The surface of ApaG that this antibody Fv covered was mostly β-strand, with adjoining loops and a little helix at its edges. It offered a mixture of exposed nonpolar side chains, charged groups and accessible backbone.

Target sequence: MDHLDPNRLIKIDVVTRFLPEQSDQESHRFVFAYDITISNQLNQPVQLLSRRWVVTDGNEHVQEIEGEGVVGEQPVIQPNESYQYTSGTVLATRVGSMYGHYTMETASGERFDAPIPAFTLAQPNALH

Starting Fv: VH: EVQLVESGGGLVQPGGSLRLSCAASGYLIFFSRINWVRQAPGKGLEWVGRIYVFYGKEQYSGKFKGRFTISADTSKNTAYLQMNSLRAEDTAVYYCAREVGDDSIDEDVWGQGTLVTVSS VL: DIQMTQSPSSLSASVGDRVTITCRSSQSIKRFLGVTKLEWYQQKPGKAPKLLIYKDSSLLSGVPSRFSGSGSGTDFTLTISSLQPEDFATYYCFQEFSYPSTFGQGTKVEIK

Computed backbone of the complex, before any changes:
């Protein structure tokens, strides 16, 4: 019975943006923001404790990033509510990808990883 | 290499103003948290405040009663500490430091400090 | 605001000694789900501080294993298991549990 696995009831939606004002093509610096919505479909509160990211650029260089919370917070997300935040990354290439997980804990003390599905980072209209 | 360099310190009269700069290189401050910490001569460390640049979130020690403002200019990759209504007790070396976090979990980076002397 | 009180304010010890520095918070600090934002810094004269320990017990990369941190509630400790000549410095604890963040007043360690 997979309904007892809490990570299946944490929904993670990601929208990405290229930030041209923060980027510099001559320096091979391409800055992206990702807007994340984390929705708690459990019947109890859950707290985001930490995150882990795997970032791969267009040259297949891989960087792993981990740390406490997100954006300086460890939010508690109530049942049927969502938490939204924005953060970002810098690539040496105009395209790349990210995936990872959040480590979460329920109010009853169950700790689990909520996976973040892979998403693409790309400069719009890379043919320009 | 990640570096922070403070500048703008010097001698200022009581009641005066001064703006300190914290120029970053080797990474972007846009997604990071920058702290300002000061140390009066012969004294310990004192947290002044911090900024998370992307969100514009600023937090301050209440000791300064709104006399100090932290800001950033992302086009120059630089954070600032604006100090107004300066008093003799504000004499200190001022450091900027980036927090260990999302963009560098294992790297603690501090500037070398800039001295502010408030004296007539 | 949370005040952090260190003891002792100074100490003198020989190379090889075990040294313990205590940091006490003015309010009980509960670890929320096992995470505590208490840090220990080392500062040598004329230099910027250096982070040694974060999350009360996690050793920053490159820091010698003779340094360790522990504690809970109101009491936190930094231990140097075998003091070395290069450990002459002032040590500070730093809390980020509650804003405003605060440093302890420091502990000066002198080597004979």
């Amino acid at each position: 019975m997979d309904h007892l696995d809490p990570n299946r009831l944490i929904k993670i939606d990601v929208v990405t943006r290229f930030l041209p004002e923060q980027s510099d093509q001559e320096s091979h610096r391409f800055v992206f923001a990702y807007d994340i919505t984390i929705s708690n479909q459990l019947n109890q509160p859950v707290q985001l404790l930490s995150r882990r990211w795997v970032v791969t650029d267009g040259n297949e260089h891989v960087q792993e990033i981990e740390g406490e919370g997100v954006v300086g917070e460890q939010p508690v997300i109530q049942p049927n509510e969502s938490y939204q935040y924005t953060s970002g990354t810098v690539l040496a290439t105009r395209v790349g990808s990210m995936y990872g997980h959040y480590t979460m804990e329920t109010a009853s003390g169950e700790r689990f990883d909520a996976p973040i599905p892979a998403f693409t980072l790309a400069q719009p209209n890379a043919l320009h | 290499e990640v570096q922070l360099v403070e500048s703008g310190g010097g001698l200022v009269q009581p009641g005066g103003s001064l703006r300190l700069s914290c120029a970053a290189s080797g990474y972007l401050i846009f997604f990071s948290r920058i702290n300002w910490v000061r140390q009066a001569p012969g004294k310990g460390l004192e947290w002044v405040g911090r900024i998370y640049v992307f969100y514009g979130k600023e937090q301050y020690s209440g000791k300064f009663k709104g006399r100090f403002t932290i800001s950033a200019d992302t086009s120059k990759n630089t954070a600032y500490l604006q100090m107004n209504s300066l008093r003799a007790e504000d004499t200190a070396v001022y450091y900027c430091a980036r927090e260990v976090g999302d963009d560098s979990i294992d790297e603690d980076v501090w500037g070398q400090g800039t001295l502010v002397t408030v004296s007539s | 605001d949370i005040q952090m009180t260190q003891s002792p304010s100074s100490l003198s010890a020989s190379v090889g000694d075990r040294v313990t520095i205590t940091c006490r918070s003015s309010q009980s600090i509960k670890r929320f789900l096992g995470v505590t934002k208490l840090e220990w810094y080392q500062q040598k004269p004329g230099k910027a501080p250096k982070l040694l320990i974060y999350k009360d017990s996690s050793l920053l990369s490159g820091v010698p294993s003779r340094f360790s941190g522990s504690g809970s509630g109101t009491d936190f400790t930094l231990t140097i298991s075998s003091l070395q000549p290069e450990d002459f410095a002032t040590y500070y604890c730093f809390q980020e549990f509650s804003y405003p963040s605060t440093f302890g007043q420091g502990t000066k360690v002198e080597i004979k």

All structures were modeled, and every effect on binding is a prediction, not a measurement. Numbering runs sequentially along each chain. Binder residues carry VH or VL, and unprefixed residues belong to the target. Each variant was built on, and compared with, the best design so far, the incumbent.

## Variant 1

VH F30→I, in CDR-H1, probably left the binder holding the target more tightly. The starting Fv had no reliable placement, whereas this one settled with VH I30 against Q22. The compact, branched side chain may have suited that helical edge, though there were no earlier contacts to compare. It became the incumbent.

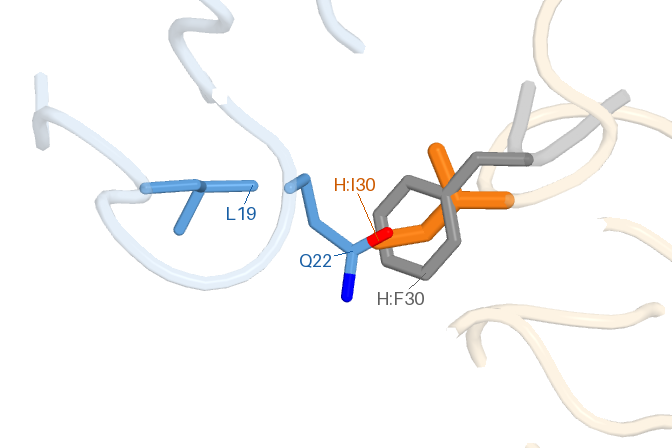
VH F30→I near target L19 and Q22, with the old side chain gray, the new one orange and target residues blue. Throughout, dashed lines are the polar contacts of just the one model drawn; a bond that most other predictions lack is treated as absent in the text.

## Variant 2

For VH D102→L, in CDR-H3, the prediction was strongly unfavorable. The aspartate had hydrogen-bonded to R51 through its backbone, and the mutant could not be placed with confidence. Leucine keeps that backbone, so the bond alone did not explain the loss; negative charge near the arginine may have mattered. The incumbent stayed.

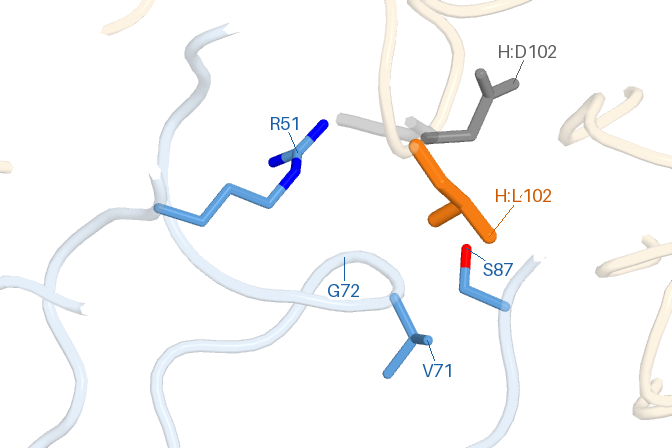
VH D102→L with target R51, V71, G72 and S87.

## Variant 3

Were the binder to take on VH R33→K, F54→L, D103→T and D106→T, a large loss of binding would be expected. VH R33 had hydrogen-bonded to the G72 backbone, VH F54 had rested on T86, and VH D106 had only grazed E66. VH D103 had formed a salt bridge with R51 and hydrogen bonds to Y34, W53 and S87. No credible pose survived. The lost carboxylate at VH 103 was a plausible but untested cause, and the set was dropped.

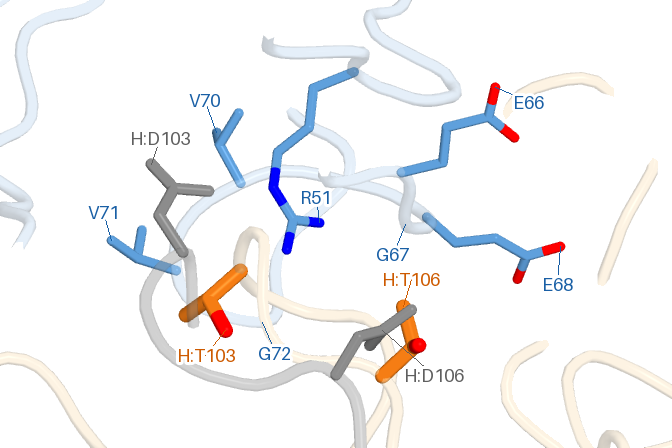
VH D103→T and D106→T, overlaid on the earlier pose, near target R51, E66 and E68.

## Variant 4

Modeling VH F31→D suggested much poorer binding. This CDR-H1 ring had lain across L19, V31, A33, S87 and G88, a largely nonpolar patch where a carboxylate would presumably shed water with little compensation. The complex became ill-defined, and phenylalanine was retained.

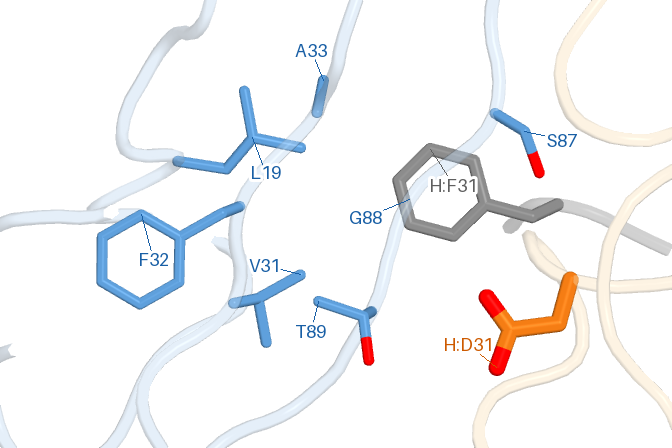
VH F31→D, overlaid on the earlier pose, with target L19, V31, A33 and G88.

## Variant 5

Together, VH F31→Y, R33→K, F54→Y and D103→S probably weakened binding severely. They added hydroxyls to rings that had packed on the sheet, altered the donor to the G72 backbone and removed the charge paired with R51. Any of these could have cost the variant its defined pose, and none was kept.

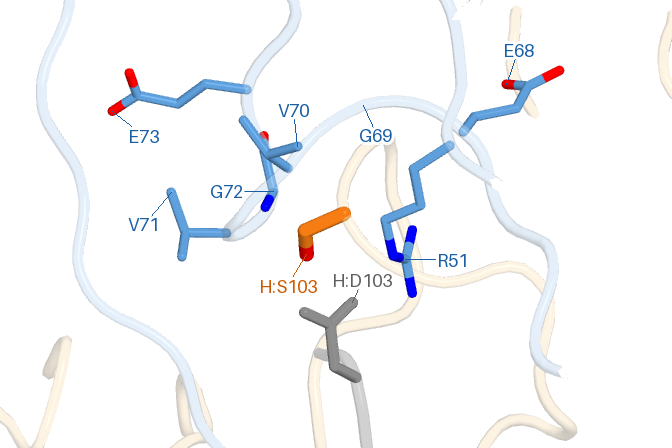
VH D103→S, overlaid on the earlier pose, near target R51, V71 and G72.

## Variant 6

VL F32→L, in CDR-L1, had essentially no predicted effect. The ring had contacted P45, Q47, V76 and A107, while leucine merely brushed Q47. Hydrogen bonds from VH R33 to G72 and VH D103 to W53 also disappeared, as did VL L33 packing on E105. These contacts apparently contributed little overall, and the incumbent stood.

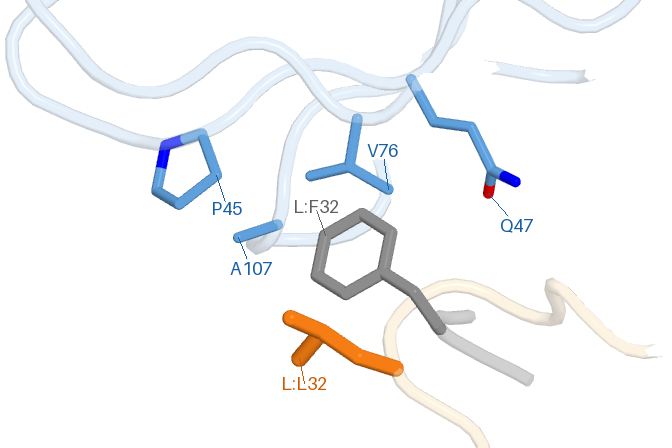
VL F32→L with target P45, Q47, V76 and A107.

## Variant 7

With VH Y55→Q in CDR-H2, an improvement in binding would be expected. Glutamine preserved tyrosine's hydrogen bond to the T86 backbone and added packing on V71. The Fv shifted: VH Y52 reached V71, VH F31 traded L19 and A33 for T89 and V90, and VH R33 lost its bond to G72. A slimmer, flexible polar side chain may have allowed better seating. This became the incumbent.

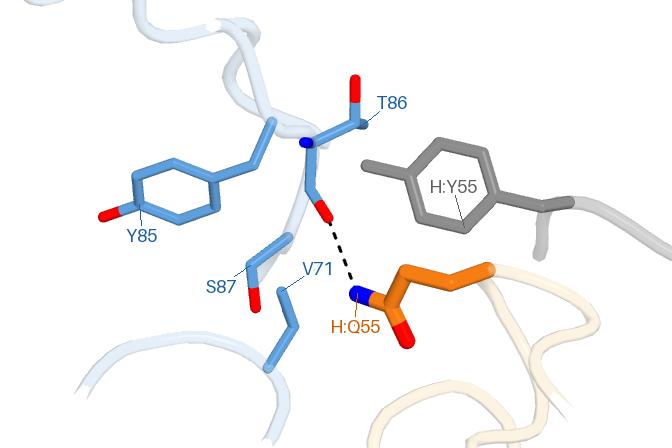
VH Y55→Q with target V71, Y85, T86 and S87.

## Variant 8

Modeling VH I30→Q, D102→Q and S104→V with VL K37→N suggested far weaker binding. VH I30 had packed on Q22 and V31, VH D102 now had a salt bridge to R51, VH S104 had skimmed Q63 and I65, and VL K37 had lain against E68. Neutralizing residues beside opposite charges may have contributed, but the variant's placement was too uncertain to tell. It was discarded.

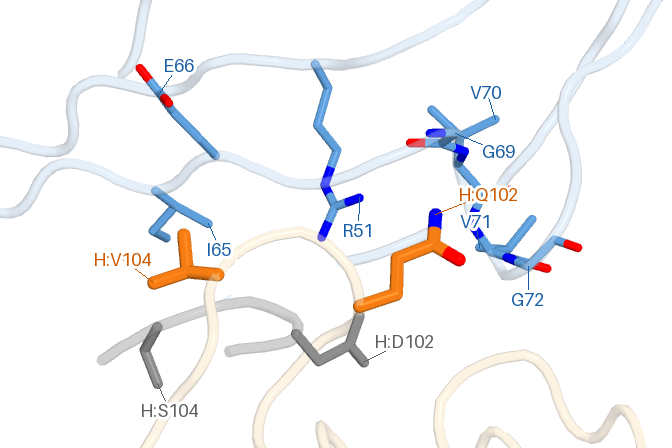
VH D102→Q and S104→V, overlaid on the earlier pose, near target R51, I65 and E66.

## Variant 9

VL V35→P probably loosened binding. Both residues only grazed E68, so the cost seemed indirect, perhaps from proline constraining CDR-L1. VL L33 gained Q47 and VL K55 gained E68, but VL F32 left L49 and VH K57 lost its hydrogen bond to the V71 backbone. Valine stayed.

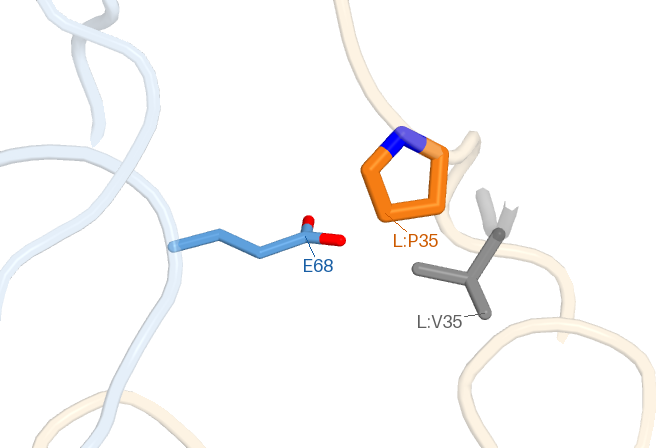
VL V35→P beside target E68, with the old binder overlaid on the new pose.

## Variant 10

The combination of VH F31→N, Y52→W and G101→H with VL V35→M was predicted to be highly unfavorable. VH F31 had covered V31 and the stretch from S87 to V90, and VH Y52 had rested on V71 and G72; the other positions had been marginal to E66 and E68. No dependable pose emerged. A polar residue at VH 31 echoed the aspartate result, though added bulk elsewhere could also have hurt. The incumbent remained.

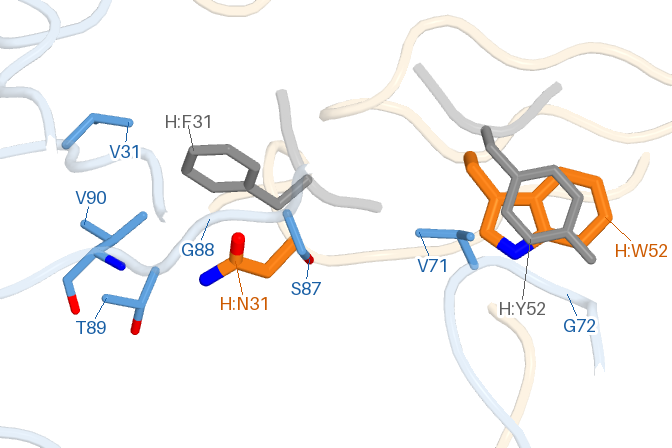
VH F31→N and Y52→W with target V31, V71, G72 and T89.

## Variant 11

Were the binder to acquire VH I30→L and K57→N with VL I29→L and F32→P, it would be expected to lose much of its affinity. VH L30 kept Q22 but not V31. VH N57 lost lysine's salt bridge to E73 and hydrogen bond to the V71 backbone, plausibly through lacking both charge and reach. VL P32 gave up L49, S50 and E68, while VL 29 stayed out of steady contact. The pose shifted, returning VH F31 from T89 and V90 to L19 and A33. Nothing was carried forward.

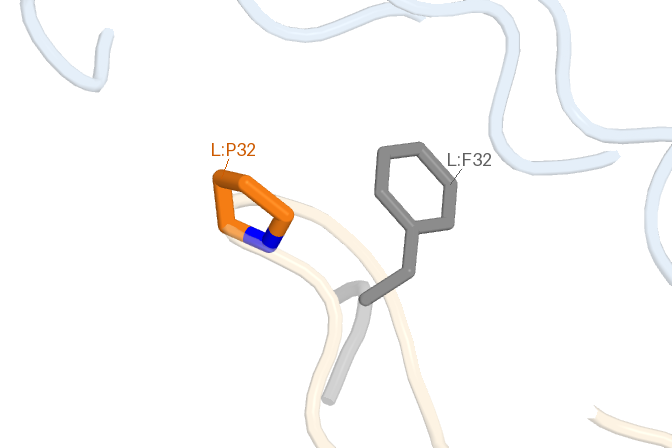
VL F32→P, with the old binder overlaid on the new pose and no target residue near enough to draw.

## Variant 12

Modeling VH F31→Y alone suggested much poorer binding. A single added hydroxyl left the Fv without a convincing pose. The patch around V31, G88 and V90 presumably had neither room nor a partner for it, so the mutation was rejected.

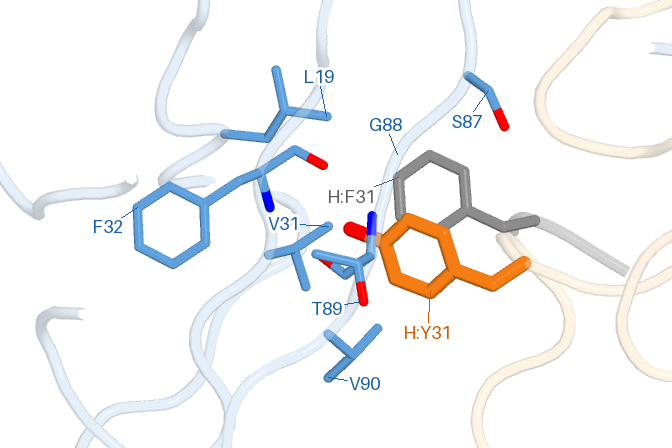
VH F31→Y, overlaid on the earlier pose, with target V31, G88, T89 and V90.

## Variant 13

VH S104→L, in CDR-H3, probably left the binder less tightly bound. Leucine packed on I65 and T89, where serine had scarcely touched Q63 and I65. However, the Fv moved, VH F31 exchanged T89 and V90 for L19 and A33, and VH F54 lost A33. The local gain seemed to come at the expense of better packing nearby, and serine stayed.

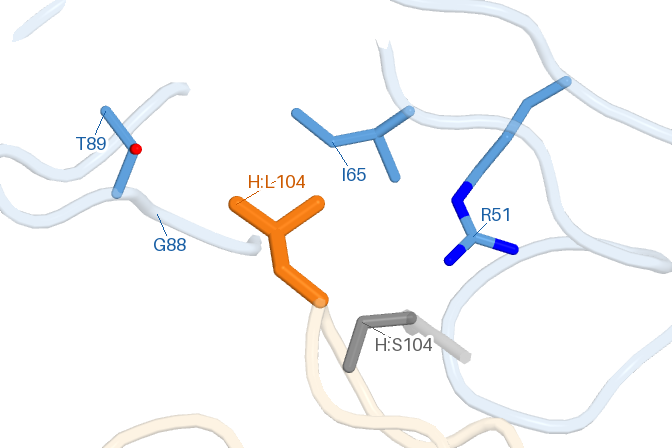
VH S104→L with target I65, G88 and T89, the old binder overlaid on the new pose.

## Variant 14

For VH K57→D and E58→I with VL K30→D and D56→A, the prediction was sharply unfavorable. Only VH K57 had made steady contacts, with E73 and the V71 backbone. Reversing its charge beside a glutamate was the likeliest reason that no clear pose formed, although it was not tested alone. The incumbent held.

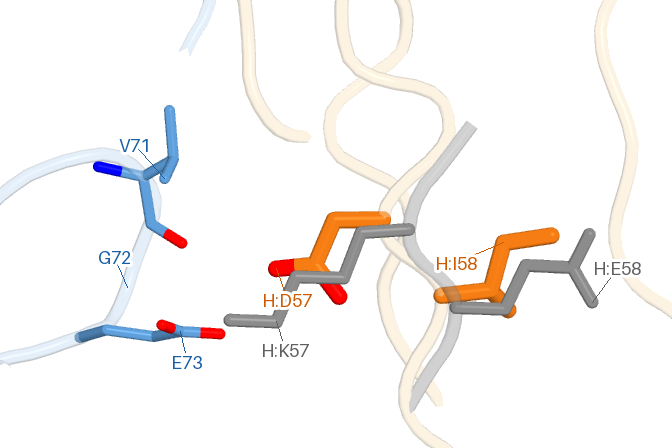
VH K57→D and E58→I, overlaid on the earlier pose, near target V71, G72 and E73.

## Variant 15

Were the binder to take on VH F31→M and S104→N with VL F32→Q and L33→A, the predicted result would be better binding. VH M31 kept G88, T89 and V90 while releasing V31 and S87. VH N104 lightly touched Q63 through E66. VL Q32 gave up the ring's packing and just reached Q47, and VL A33 formed a backbone hydrogen bond to R111, which leucine had only brushed. VH F54 also gained G88, VH Q55 hydrogen-bonded to S87, and VH D103 packed on I65. Flexible, nonpolar methionine may have let its neighbors settle, but no mutation could be credited alone. All four entered the incumbent.

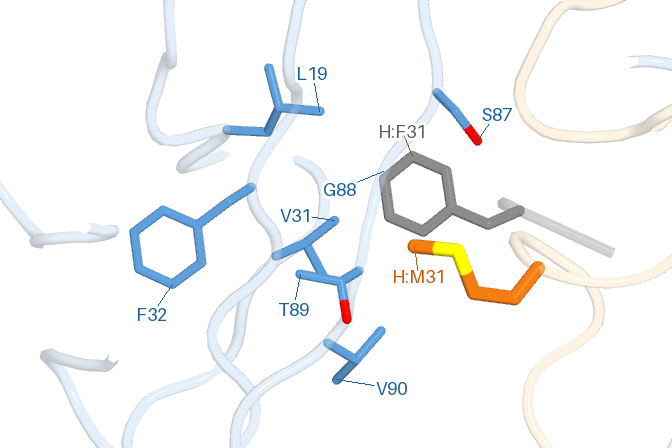
VH F31→M with target V31, G88, T89 and V90.

## Variant 16

Modeling VH L28→I, Y52→N and D102→Y with VL K55→V suggested far poorer binding. VH 28 stayed on R29, and VL V55 came to graze E68. VH N52 lost V71 and G72, which VH Y102 took over, leaving the aspartate's place by G67 and E68. As the pose shifted, VH D103 and VH N104 gained contacts, but VH M31 lost V90, and the bonds from VH Q55 to S87 and VH K57 to V71 broke. Escaping the like charge of E68 apparently did not compensate, and the set was dropped.

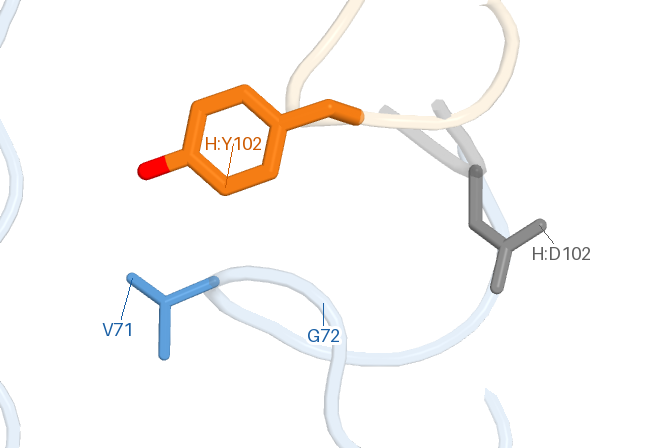
VH D102→Y with target V71 and G72, the old binder overlaid on the new pose.

## Variant 17

VH Y52→W, F54→E and D103→I with VL G34→A probably weakened binding greatly. They enlarged the ring on V71 and G72, put charge where phenylalanine had covered L19, A33, S87 and G88, removed the R51 salt bridge and added a methyl near Q74. No trustworthy pose remained to separate these effects, and the incumbent was unchanged.

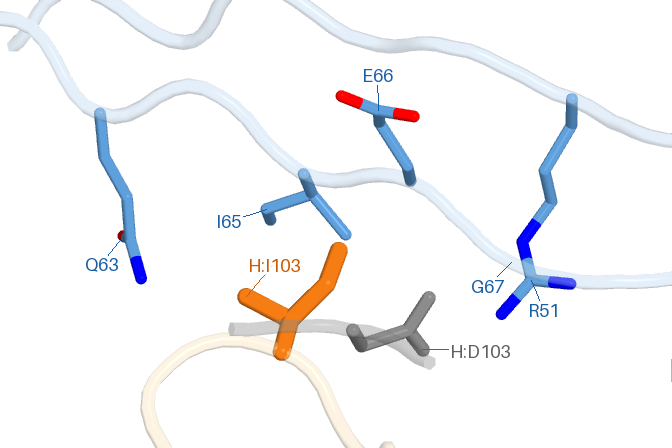
VH D103→I, overlaid on the earlier pose, with target R51, I65 and E66.

## What the target wants

The best design was variant 15, carrying VH F30→I, F31→M, Y55→Q and S104→N with VL F32→Q and L33→A. Its predicted binding was far better than the starting Fv's, although the interface was modeled with only moderate confidence.

Final Fv: VH: EVQLVESGGGLVQPGGSLRLSCAASGYLIIMSRINWVRQAPGKGLEWVGRIYVFQGKEQYSGKFKGRFTISADTSKNTAYLQMNSLRAEDTAVYYCAREVGDDNIDEDVWGQGTLVTVSS VL: DIQMTQSPSSLSASVGDRVTITCRSSQSIKRQAGVTKLEWYQQKPGKAPKLLIYKDSSLLSGVPSRFSGSGSGTDFTLTISSLQPEDFATYYCFQEFSYPSTFGQGTKVEIK

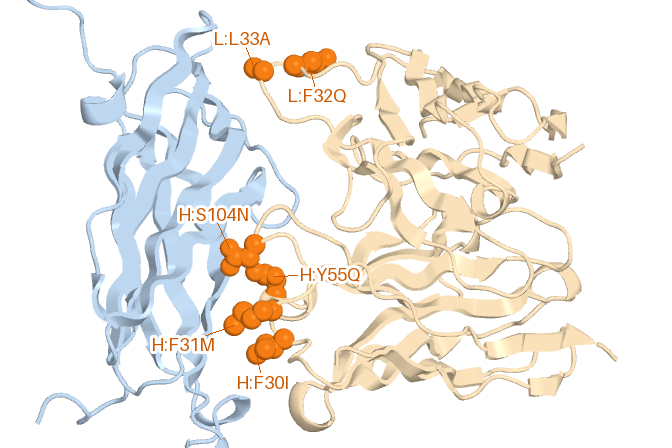
The final complex, with the target pale blue, the binder pale orange and side chains differing from the start as orange spheres.

The predictions favored an interface carried mainly by VH. The strand from G88 to V90 wanted a nonpolar partner at VH 31, phenylalanine or methionine, with VH F54 covering the neighboring L19 and A33. Isoleucine at VH 30 suited Q22, and glutamine at VH 55 suited V71, S87 and the T86 backbone.

Around this packing, the models favored complementary charges, VH D103 against R51, VH K57 against E73 and VL K37 against E68, along with VH Y52 on V71 and G72. These positions were changed only in combinations, so their individual importance remained inferred. VL 32 tolerated losing its ring.

The changes to avoid, by these predictions, were aspartate or tyrosine at VH 31, leucine at VH 102 or VH 104, and proline at VL 35. Extra local packing was not worth having when it appeared to unseat the rest of the Fv.